The target was a YcaO domain-containing protein from Chromatiaceae.

Target sequence: MTSELLLHFEESLDAETREDLIARLADQLGVSAETHQSEKPHLMFLPTDPERSPPHRVLAAVREQGYHVRIVDL

Starting antibody Fv, with each chain numbered sequentially: VH: QVQLVQSGAEVKKPGASVKVSCKAFGYDFGYHGIHWVRQAPGQGLEWVGWIVIEFDMTNYAQKFQGRVTMTRDTSISTAYMELSRLRSDDTAVYYCARKLNILTGLGIWGQGTMVTVSS VL: DIQMTQSPSSVSASVGDRVTIACRASESIQSKLNWYQQRPGKAPQLLIYAASTLQSGVPSRFSGSGSGTDFTLTINSLQPEDFATYYCQQDYSYVFTFGGGTKLEIK

Predicted structure:
Amino acid sequence: MTSELLLHFEESLDAETREDLIARLADQLGVSAETHQSEKPHLMFLPTDPERSPPHRVLAAVREQGYHVRIVDL
Amino acid sequence: QVQLVQSGAEVKKPGASVKVSCKAFGYDFGYHGIHWVRQAPGQGLEWVGWIVIEFDMTNYAQKFQGRVTMTRDTSISTAYMELSRLRSDDTAVYYCARKLNILTGLGIWGQGTMVTVSS
Amino acid sequence: DIQMTQSPSSVSASVGDRVTIACRASESIQSKLNWYQQRPGKAPQLLIYAASTLQSGVPSRFSGSGSGTDFTLTINSLQPEDFATYYCQQDYSYVFTFGGGTKLEIK
């Protein structure tokens, strides 16, 4: 079972952009790209490894891609 | 001070539906998810699901998929859980709860709502 | 779903005793494990999160340990108010699961 975070973007993400971003971030963070898909344009699930990629590292990685992001508290 | 206050006890017949409310106080309702957890008499805790309030996004335990609906009304800071096609083994206390923050467990709990399903 | 198995299901103990409760996950949850105390007729209360971090206001006689799949809650010098049911729960997955509970009764 893969751990996941729910992210909110100020930017609107289309399906292709979201899929590409997930793949790049999962590779950078060392986790599988398999995750739940969101139909909402400002939301994205991202697979994580809490030990290797704590929330602050995840946010930094997304922000390095040029996005304005926060983690949604479940 | 942060508080979750639930609706009163319900008695229902098998086949009916029940809708339990959970009113939030003392915090920005949209910034925290609400979890629903139930407990049958003399039994353990069972997670039912969560709702992300801000975005109306839900996730349900597989056991309840197709029978449970979680909603919210942000104008009155209230979350709801509706369970349909009730059976006697749905008799339980239903709790709403939320995390203190992303790093913690469920630190804020409602008082619970007893739902009794009997013929 | 990640299965959480608690043992024992019940334990009988005296005031002043040390009690140990075990919780095992069906797969690694790293340290994403929480412990709750539930007194009869009351809602659960968070005791410990992240396997070993005491929640604010929880007495120091409570401690948690473990990572991966095997976890332990320890209560040193049991007090009368500690007679309750204890639950573990994982939040590693977005699908939360609870252990079956351990009822701690006065001998």

All structures and binding outcomes here came from prediction, and none was measured.

## Trial 1: Heavy 33, 55, 56 and light 30

When heavy G33Y/F55V/D56W and light Q30A were applied, predicted binding weakened greatly relative to the starting design, which remained the running best. Heavy Gly33 had made a backbone hydrogen bond with target Asp73, heavy Phe55 had rested against target His8, Leu43 and Val72, and light Gln30 had hydrogen-bonded to target Asp49 and Glu51. The variant could not be placed reliably on the target, and no single change could be blamed.

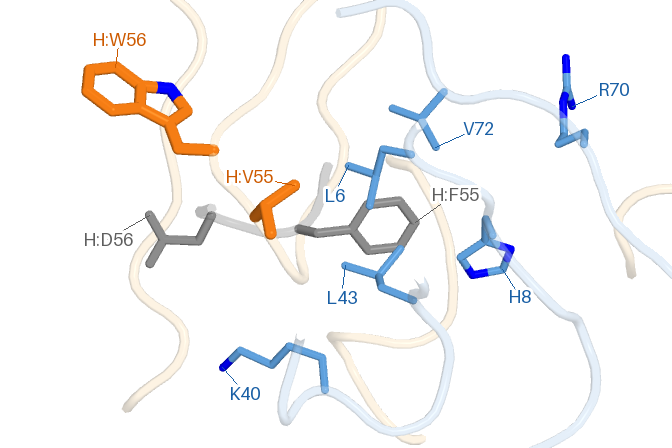
Heavy F55V/D56W near target His8, Lys40, Leu43 and Val72, with old side chains gray, new ones orange and target residues blue. Each close-up shows one of several predicted models, with close polar atoms joined by dashes; some don't hold up in repeat predictions, and the text doesn't count them.

## Trial 2: Heavy 101 and light 27

With heavy N101Y and light E27I, the modelled interaction was undermined. Heavy Asn101 had only grazed target Asp73, while light Glu27 had hydrogen-bonded to the backbone of target Met1. An isoleucine side chain cannot form that bond, but without a dependable model of the complex the cause stayed uncertain.

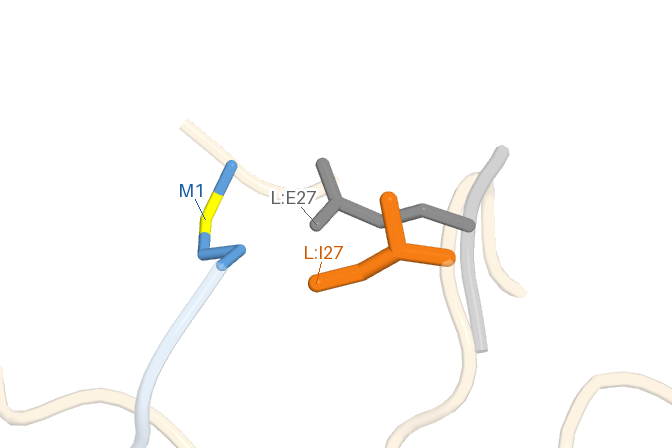
Light E27I beside target Met1.

## Trial 3: Heavy 55 and 57

The binding prediction for heavy F55E/M57S was a large loss. Heavy Phe55 and Met57 had together covered a mostly nonpolar patch that included target Leu6, Leu43 and Val72. Making both polar at once may have left it poorly covered, although no clear binding arrangement emerged to show this.

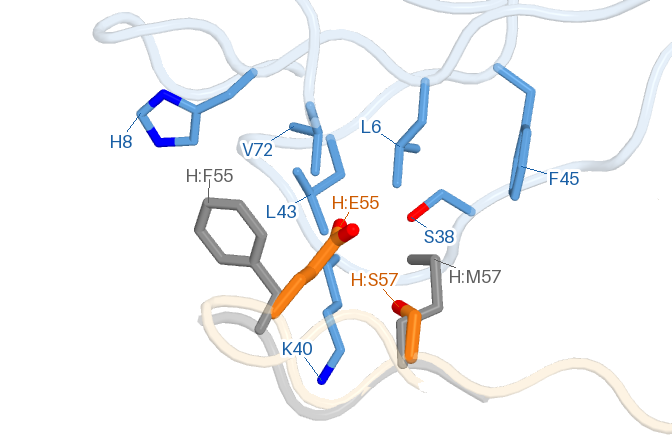
Heavy F55E/M57S laid onto the earlier design's pose, near target Leu6, His8, Leu43 and Phe45.

## Trial 4: Heavy 101 and 102

When heavy N101S/I102M was introduced, binding was predicted to weaken. Local contacts did not explain why: heavy Ser101 still brushed target Asp73, and heavy Met102 lay against target Ile71 as isoleucine had. Farther away, light Glu27 and Gln30 lost their hydrogen bonds to the target backbone at Met1 and Glu51, while light Tyr92 gained one at target Thr2.

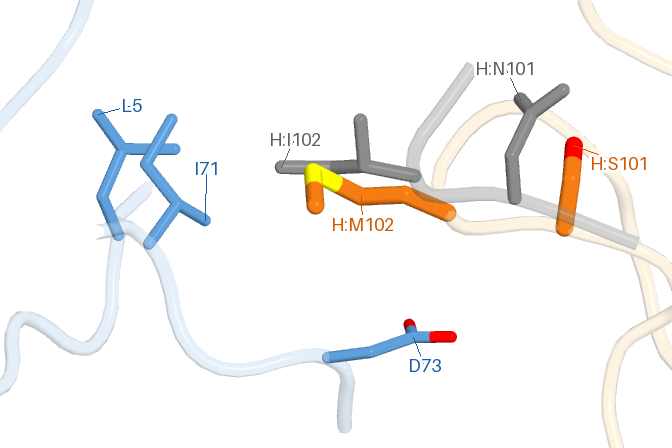
Heavy N101S/I102M with target Leu5, Ile71 and Asp73.

## Trial 5: Heavy 54, 55, 57 and light 30

Heavy E54Y/F55R/M57R and light Q30H severely undermined the computed interaction. The changes removed the acid of the salt bridge between heavy Glu54 and target Arg70, and put arginines where nonpolar side chains had met target Leu6 and Leu43. Positive charge may also have been unwelcome near target Lys40, but the variant's position was too uncertain to tell.

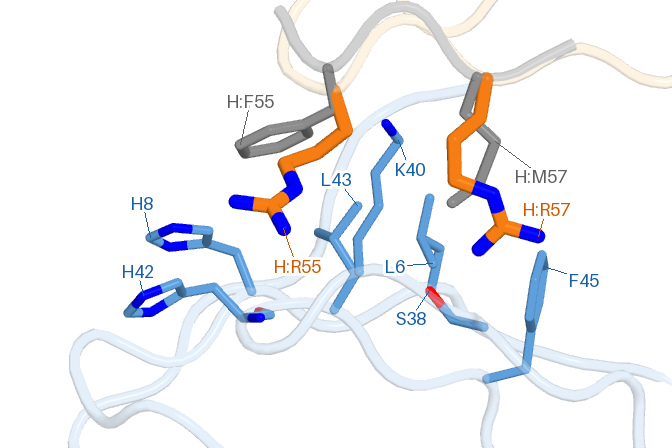
Heavy F55R/M57R laid onto the earlier design's pose, near target Leu6, Lys40, Leu43 and Phe45.

## Trial 6: Heavy 56 and 57

For heavy D56N/M57V, the prediction was a large loss of binding, and no reliable complex was obtained. Heavy Asp56 had made no steady contact, whereas heavy Met57 had leaned on target Leu6. The likelier cause was therefore that short, branched valine lacked methionine's flexible reach, though the pair did not isolate it.

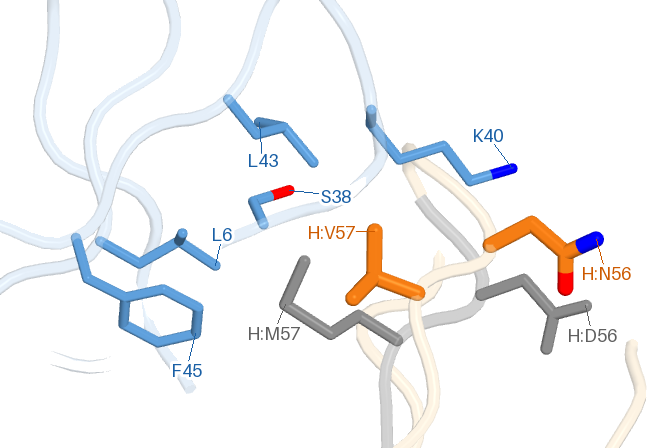
Heavy D56N/M57V with target Leu6, Lys40, Leu43 and Phe45.

## Trial 7: Heavy 54, 56, 102 and light 94

When heavy E54R/D56P/I102V and light Y94R were applied, predicted binding stayed about the same, and the running best was retained. Light Tyr94 had touched target Glu4 and His36; arginine formed a salt bridge with that glutamate and also reached target Thr35 and Phe45. Heavy Val102 added contact with target Pro55 and a backbone hydrogen bond to target Asp73.

Heavy Arg54 met target His8, while heavy Asp28 took over the salt bridge to target Arg70. Losses apparently offset the gains, as heavy Phe55 left target Val72 and the light chain gave up hydrogen bonds to target Met1 and Asp49.

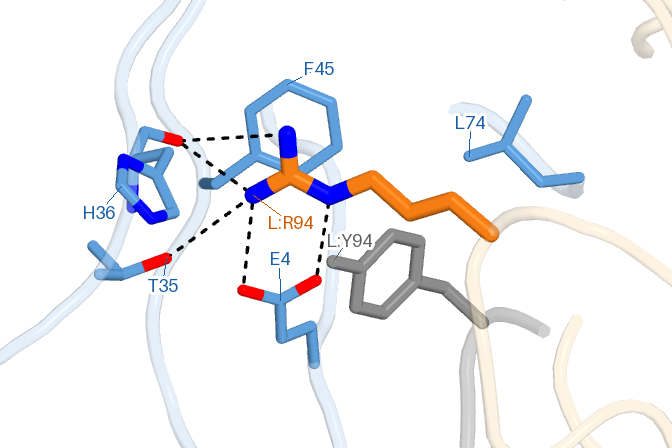
Light Y94R among target Glu4, Thr35, His36 and Phe45.

## Trial 8: Heavy 55 and light 92

Due to heavy F55V and light Y92W, the predicted interaction was greatly weakened. Valine offered less surface than heavy Phe55 had spread over target His8, Leu43 and Val72, and tryptophan was bulkier than light Tyr92, which had sat against target Ser3 and Pro50. Either could have spoiled the fit, but the model settled on no trustworthy arrangement.

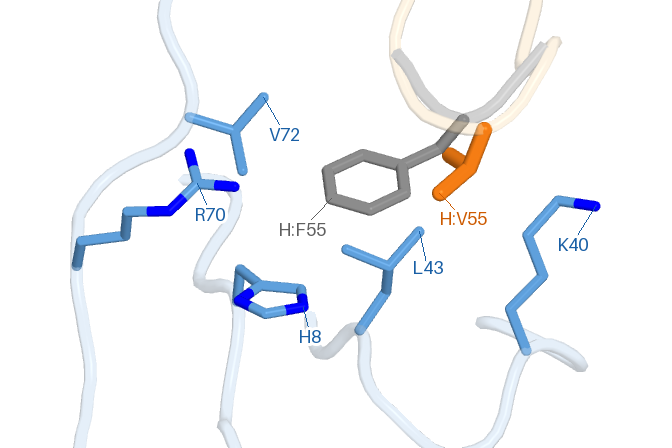
Heavy F55V laid onto the earlier design's pose, near target His8, Leu43 and Val72.

## Trial 9: Heavy 50, 57, 102 and light 94

The computed result for heavy W50R/M57V/I102W and light Y94L was a large loss. The original heavy residues had contacted target Leu74, Leu6 and Ile71, respectively, and light Tyr94 had hydrogen-bonded to target His36. With so much altered and no credible structure of the complex, the loss could not be apportioned.

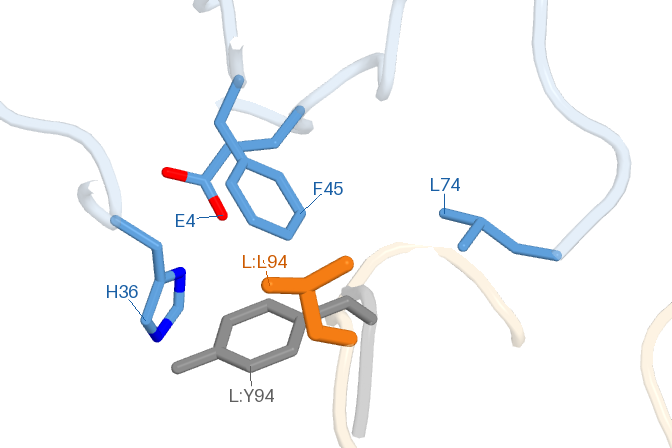
Light Y94L with target Glu4, His36, Phe45 and Leu74.

## Trial 10: Heavy 55 and light 94

When heavy F55M and light Y94K were combined, expected binding fell sharply. Flexible chains replaced the aromatic rings that had met target Leu43 and His36, respectively. Lysine might in principle have paired with target Glu4, as arginine had in trial 7, but no reliable placement supported that idea.

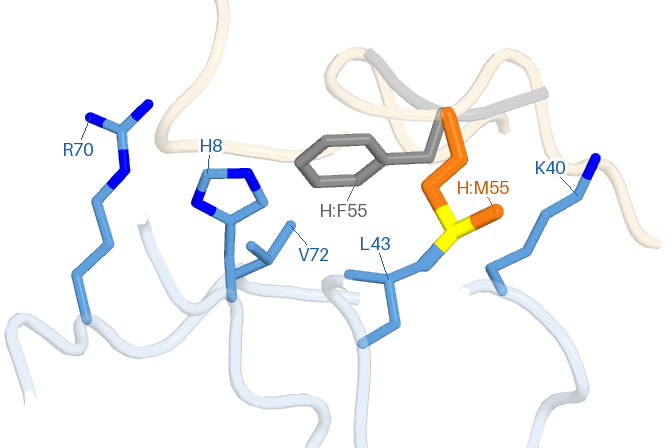
Heavy F55M near target His8, Leu43 and Val72.

## Trial 11: Heavy 55, 56, 99 and 102

With heavy F55W/D56N/K99R/I102V, the modelled interaction was undermined. Heavy Trp55 kept phenylalanine's partners, reached target Arg70 and hydrogen-bonded to target His8. Heavy Arg99 engaged target Asp73 and Leu74, which lysine had only skimmed. However, heavy Met57 came away from target Leu6, and light-chain hydrogen bonds to target Met1 and Asp49 disappeared. Richer contacts at the changed sites seemed to have come at a cost elsewhere.

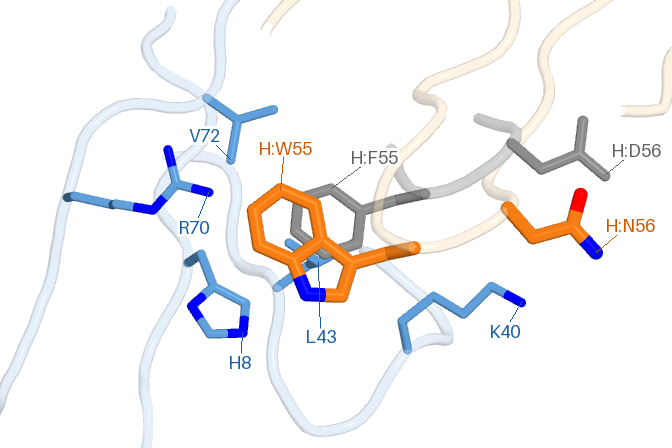
Heavy F55W/D56N with target His8, Lys40, Leu43 and Arg70.

## Trial 12: Heavy 35, 57 and light 30, 94

The binding prediction for heavy H35W/M57Y and light Q30G/Y94N was a large loss. Heavy His35 had hydrogen-bonded to the backbone of target Leu74, where tryptophan may have been too large. The other changes replaced side chains that had met target Leu6, Asp49 and His36. The variant had no well-defined binding mode, so the cause remained open.

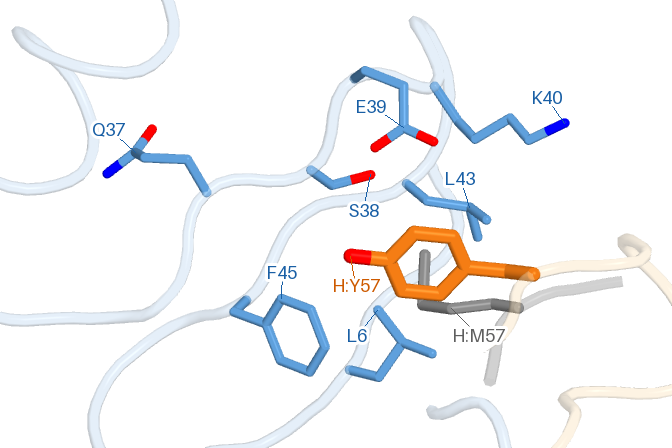
Heavy M57Y near target Leu6, Ser38, Lys40 and Phe45.

## Trial 13: Heavy 55 and light 94 again

When heavy F55E and light Y94R were applied, predicted binding strengthened, and the variant became the running best. Heavy Glu55 kept contact with target Leu43 but exchanged target His8 and Val72 for the loop residues Lys40 and His42, bonding to the lysine through its own backbone. Light Arg94 formed a salt bridge with target Glu4, which tyrosine could not do, bonded to the backbone of target His36 and lay against target Phe45.

Elsewhere, heavy Tyr31 gained a backbone hydrogen bond with target Asp73, while light Gln30 let go of target Asp49 and Pro50. F55E had been part of a large loss in trial 3 and Y94R of a neutral result in trial 7, so their value apparently depended on the accompanying changes.

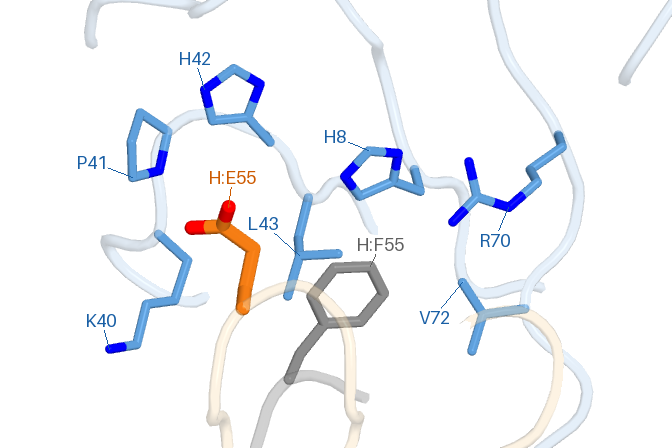
Heavy F55E with target His8, Lys40, Pro41, His42 and Leu43.

## Trial 14: Heavy 100 and light 94

Due to heavy L100F and light R94L, the computed interaction fell below that of the new running best. Heavy residue 100 only grazed target Asp73 in either form. Light Leu94 preserved the packing against target His36 and Phe45 but lost the salt bridge to target Glu4 and the bond to the target backbone, suggesting that arginine had contributed more than bulk.

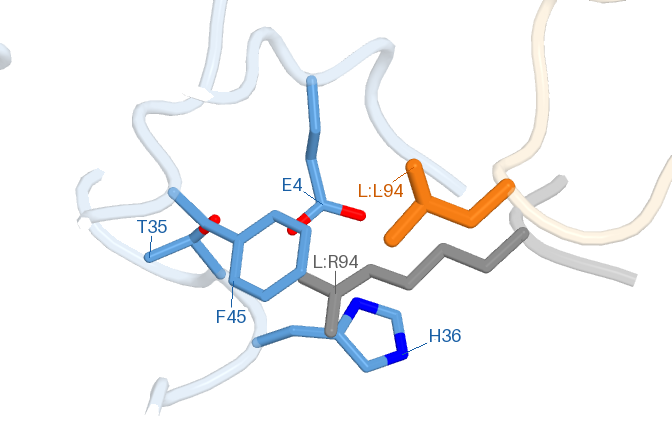
Light R94L among target Glu4, Thr35, His36 and Phe45.

## Trial 15: Heavy 56 and 102

For heavy D56P/I102V, the prediction was a gain, and both changes were carried forward. Heavy Asp56 had scarcely reached target Lys40, whereas the proline's backbone hydrogen-bonded to it. Neighboring heavy Glu55 traded its own bond with that lysine for one to the backbone of target His42. Proline restricts backbone motion and may have favored this loop shape. Heavy Val102 kept isoleucine's contact with target Ile71 and backbone bond to target Asp73, and also touched target Pro55.

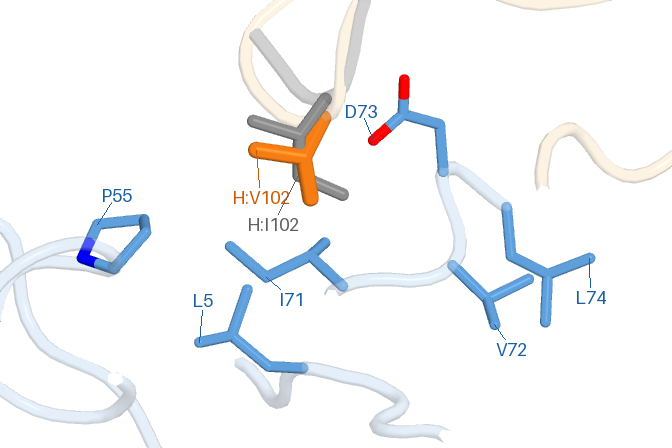
Heavy I102V with target Pro55, Ile71 and Asp73.

## Trial 16: Heavy 33, 54 and light 30, 92

When heavy G33A/E54I and light Q30E/Y92F were added, modelled binding strengthened, giving a new running best. Heavy Ala33 retained the backbone bond with target Asp73 and added packing against target Leu74, a contact that heavy Val52 gave up. Heavy Ile54 met target His8 as glutamate had, but with a nonpolar side chain.

Light Phe92 stayed against target Met1 and Thr2 without tyrosine's hydrogen bonds, and light residue 30 remained marginal. Better nonpolar packing was a plausible explanation, though no change was tested alone.

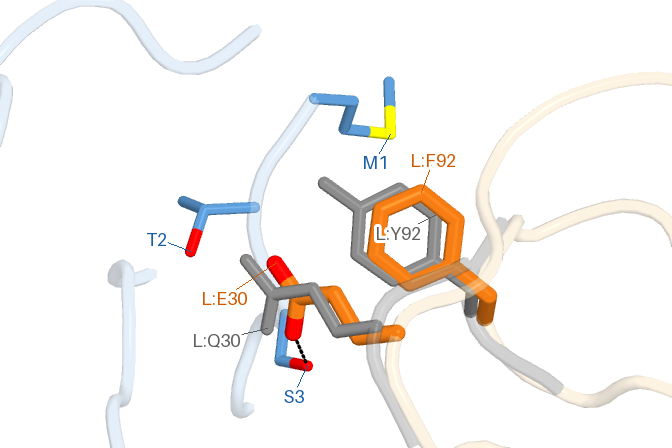
Light Q30E/Y92F beside target Met1, Thr2 and Ser3.

## Trial 17: Heavy 55 and light 30

Heavy E55F and light E30S undermined the predicted interaction. Phenylalanine covered the same target stretch as glutamate, Lys40 to Leu43, but its side chain could not hydrogen-bond to the backbone of target His42. Light Ser30 gained packing against target Met1, which evidently did not compensate.

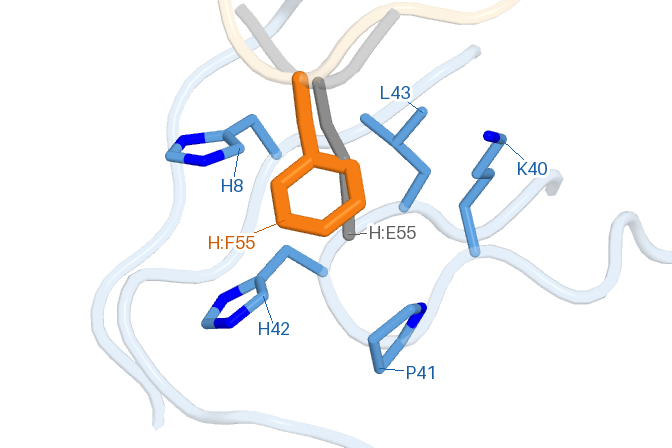
Heavy E55F beside target Lys40, Pro41, His42 and Leu43.

## Trial 18: Heavy 33, 55 and light 30, 92

The binding prediction for heavy A33G/E55F and light E30Q/F92Y, all returns to starting residues, was a loss. Heavy Gly33 no longer touched target Leu74, light Tyr92 lacked the packing against target Thr2, and heavy Phe55 again missed the bond to target His42. Together with trial 17, this pointed toward glutamate at heavy 55 in this setting, without isolating its effect.

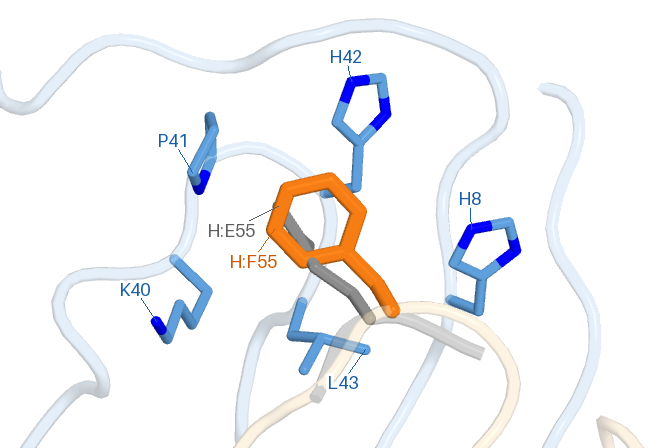
Heavy E55F with target His8 and Lys40 through Leu43.

## The resulting design and the target's preferences

The best design overall came from trial 16 and was predicted to bind far better than the start. It carried heavy G33A/E54I/F55E/D56P/I102V and light Q30E/Y92F/Y94R, and its interface was modelled with confidence.

Final sequence: VH: QVQLVQSGAEVKKPGASVKVSCKAFGYDFGYHAIHWVRQAPGQGLEWVGWIVIIEPMTNYAQKFQGRVTMTRDTSISTAYMELSRLRSDDTAVYYCARKLNVLTGLGIWGQGTMVTVSS VL: DIQMTQSPSSVSASVGDRVTIACRASESIESKLNWYQQRPGKAPQLLIYAASTLQSGVPSRFSGSGSGTDFTLTINSLQPEDFATYYCQQDFSRVFTFGGGTKLEIK

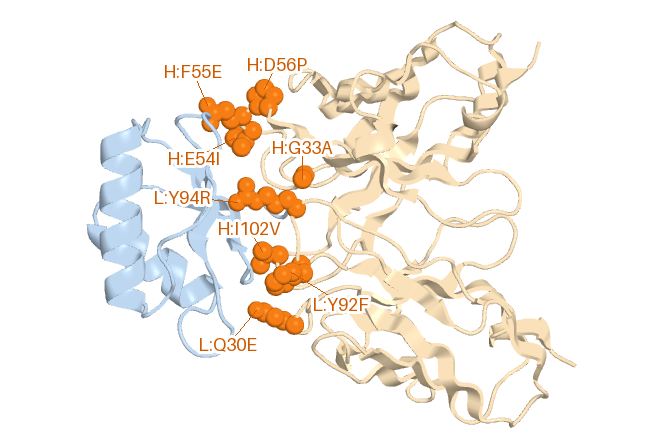
The whole final complex, with the target pale blue, the binder pale orange and side chains that differ from the start as orange spheres.

The predictions favored a heavy chain that enclosed the target's C-terminal end. The backbones of heavy Tyr31, Ala33 and Val102 hydrogen-bonded to target Asp73, as did heavy His32, while heavy Ala33, His35, Trp50 and Lys99 surrounded target Leu74. Small nonpolar side chains suited heavy 33 and 102, and acidic heavy Asp28 paired with target Arg70.

Along target Lys40 to Leu43, the favored combination was hydrogen-bonding glutamate at heavy 55, proline at heavy 56 and long, nonpolar methionine at heavy 57, which also reached target Leu6 and Phe45. On the light chain, the predictions favored arginine at 94, supplying both charge for target Glu4 and packing for target His36 and Phe45, along with phenylalanine at 92 against the target's N-terminus.

Because changes always came in groups, the cautions were inferences. Every variant that replaced heavy Met57 was predicted to bind far worse, including those that also altered heavy His35 or Trp50. The predictions likewise argued against valine at heavy 55 and, once heavy Glu55 and light Arg94 were both present, against exchanging either for a side chain that could only pack.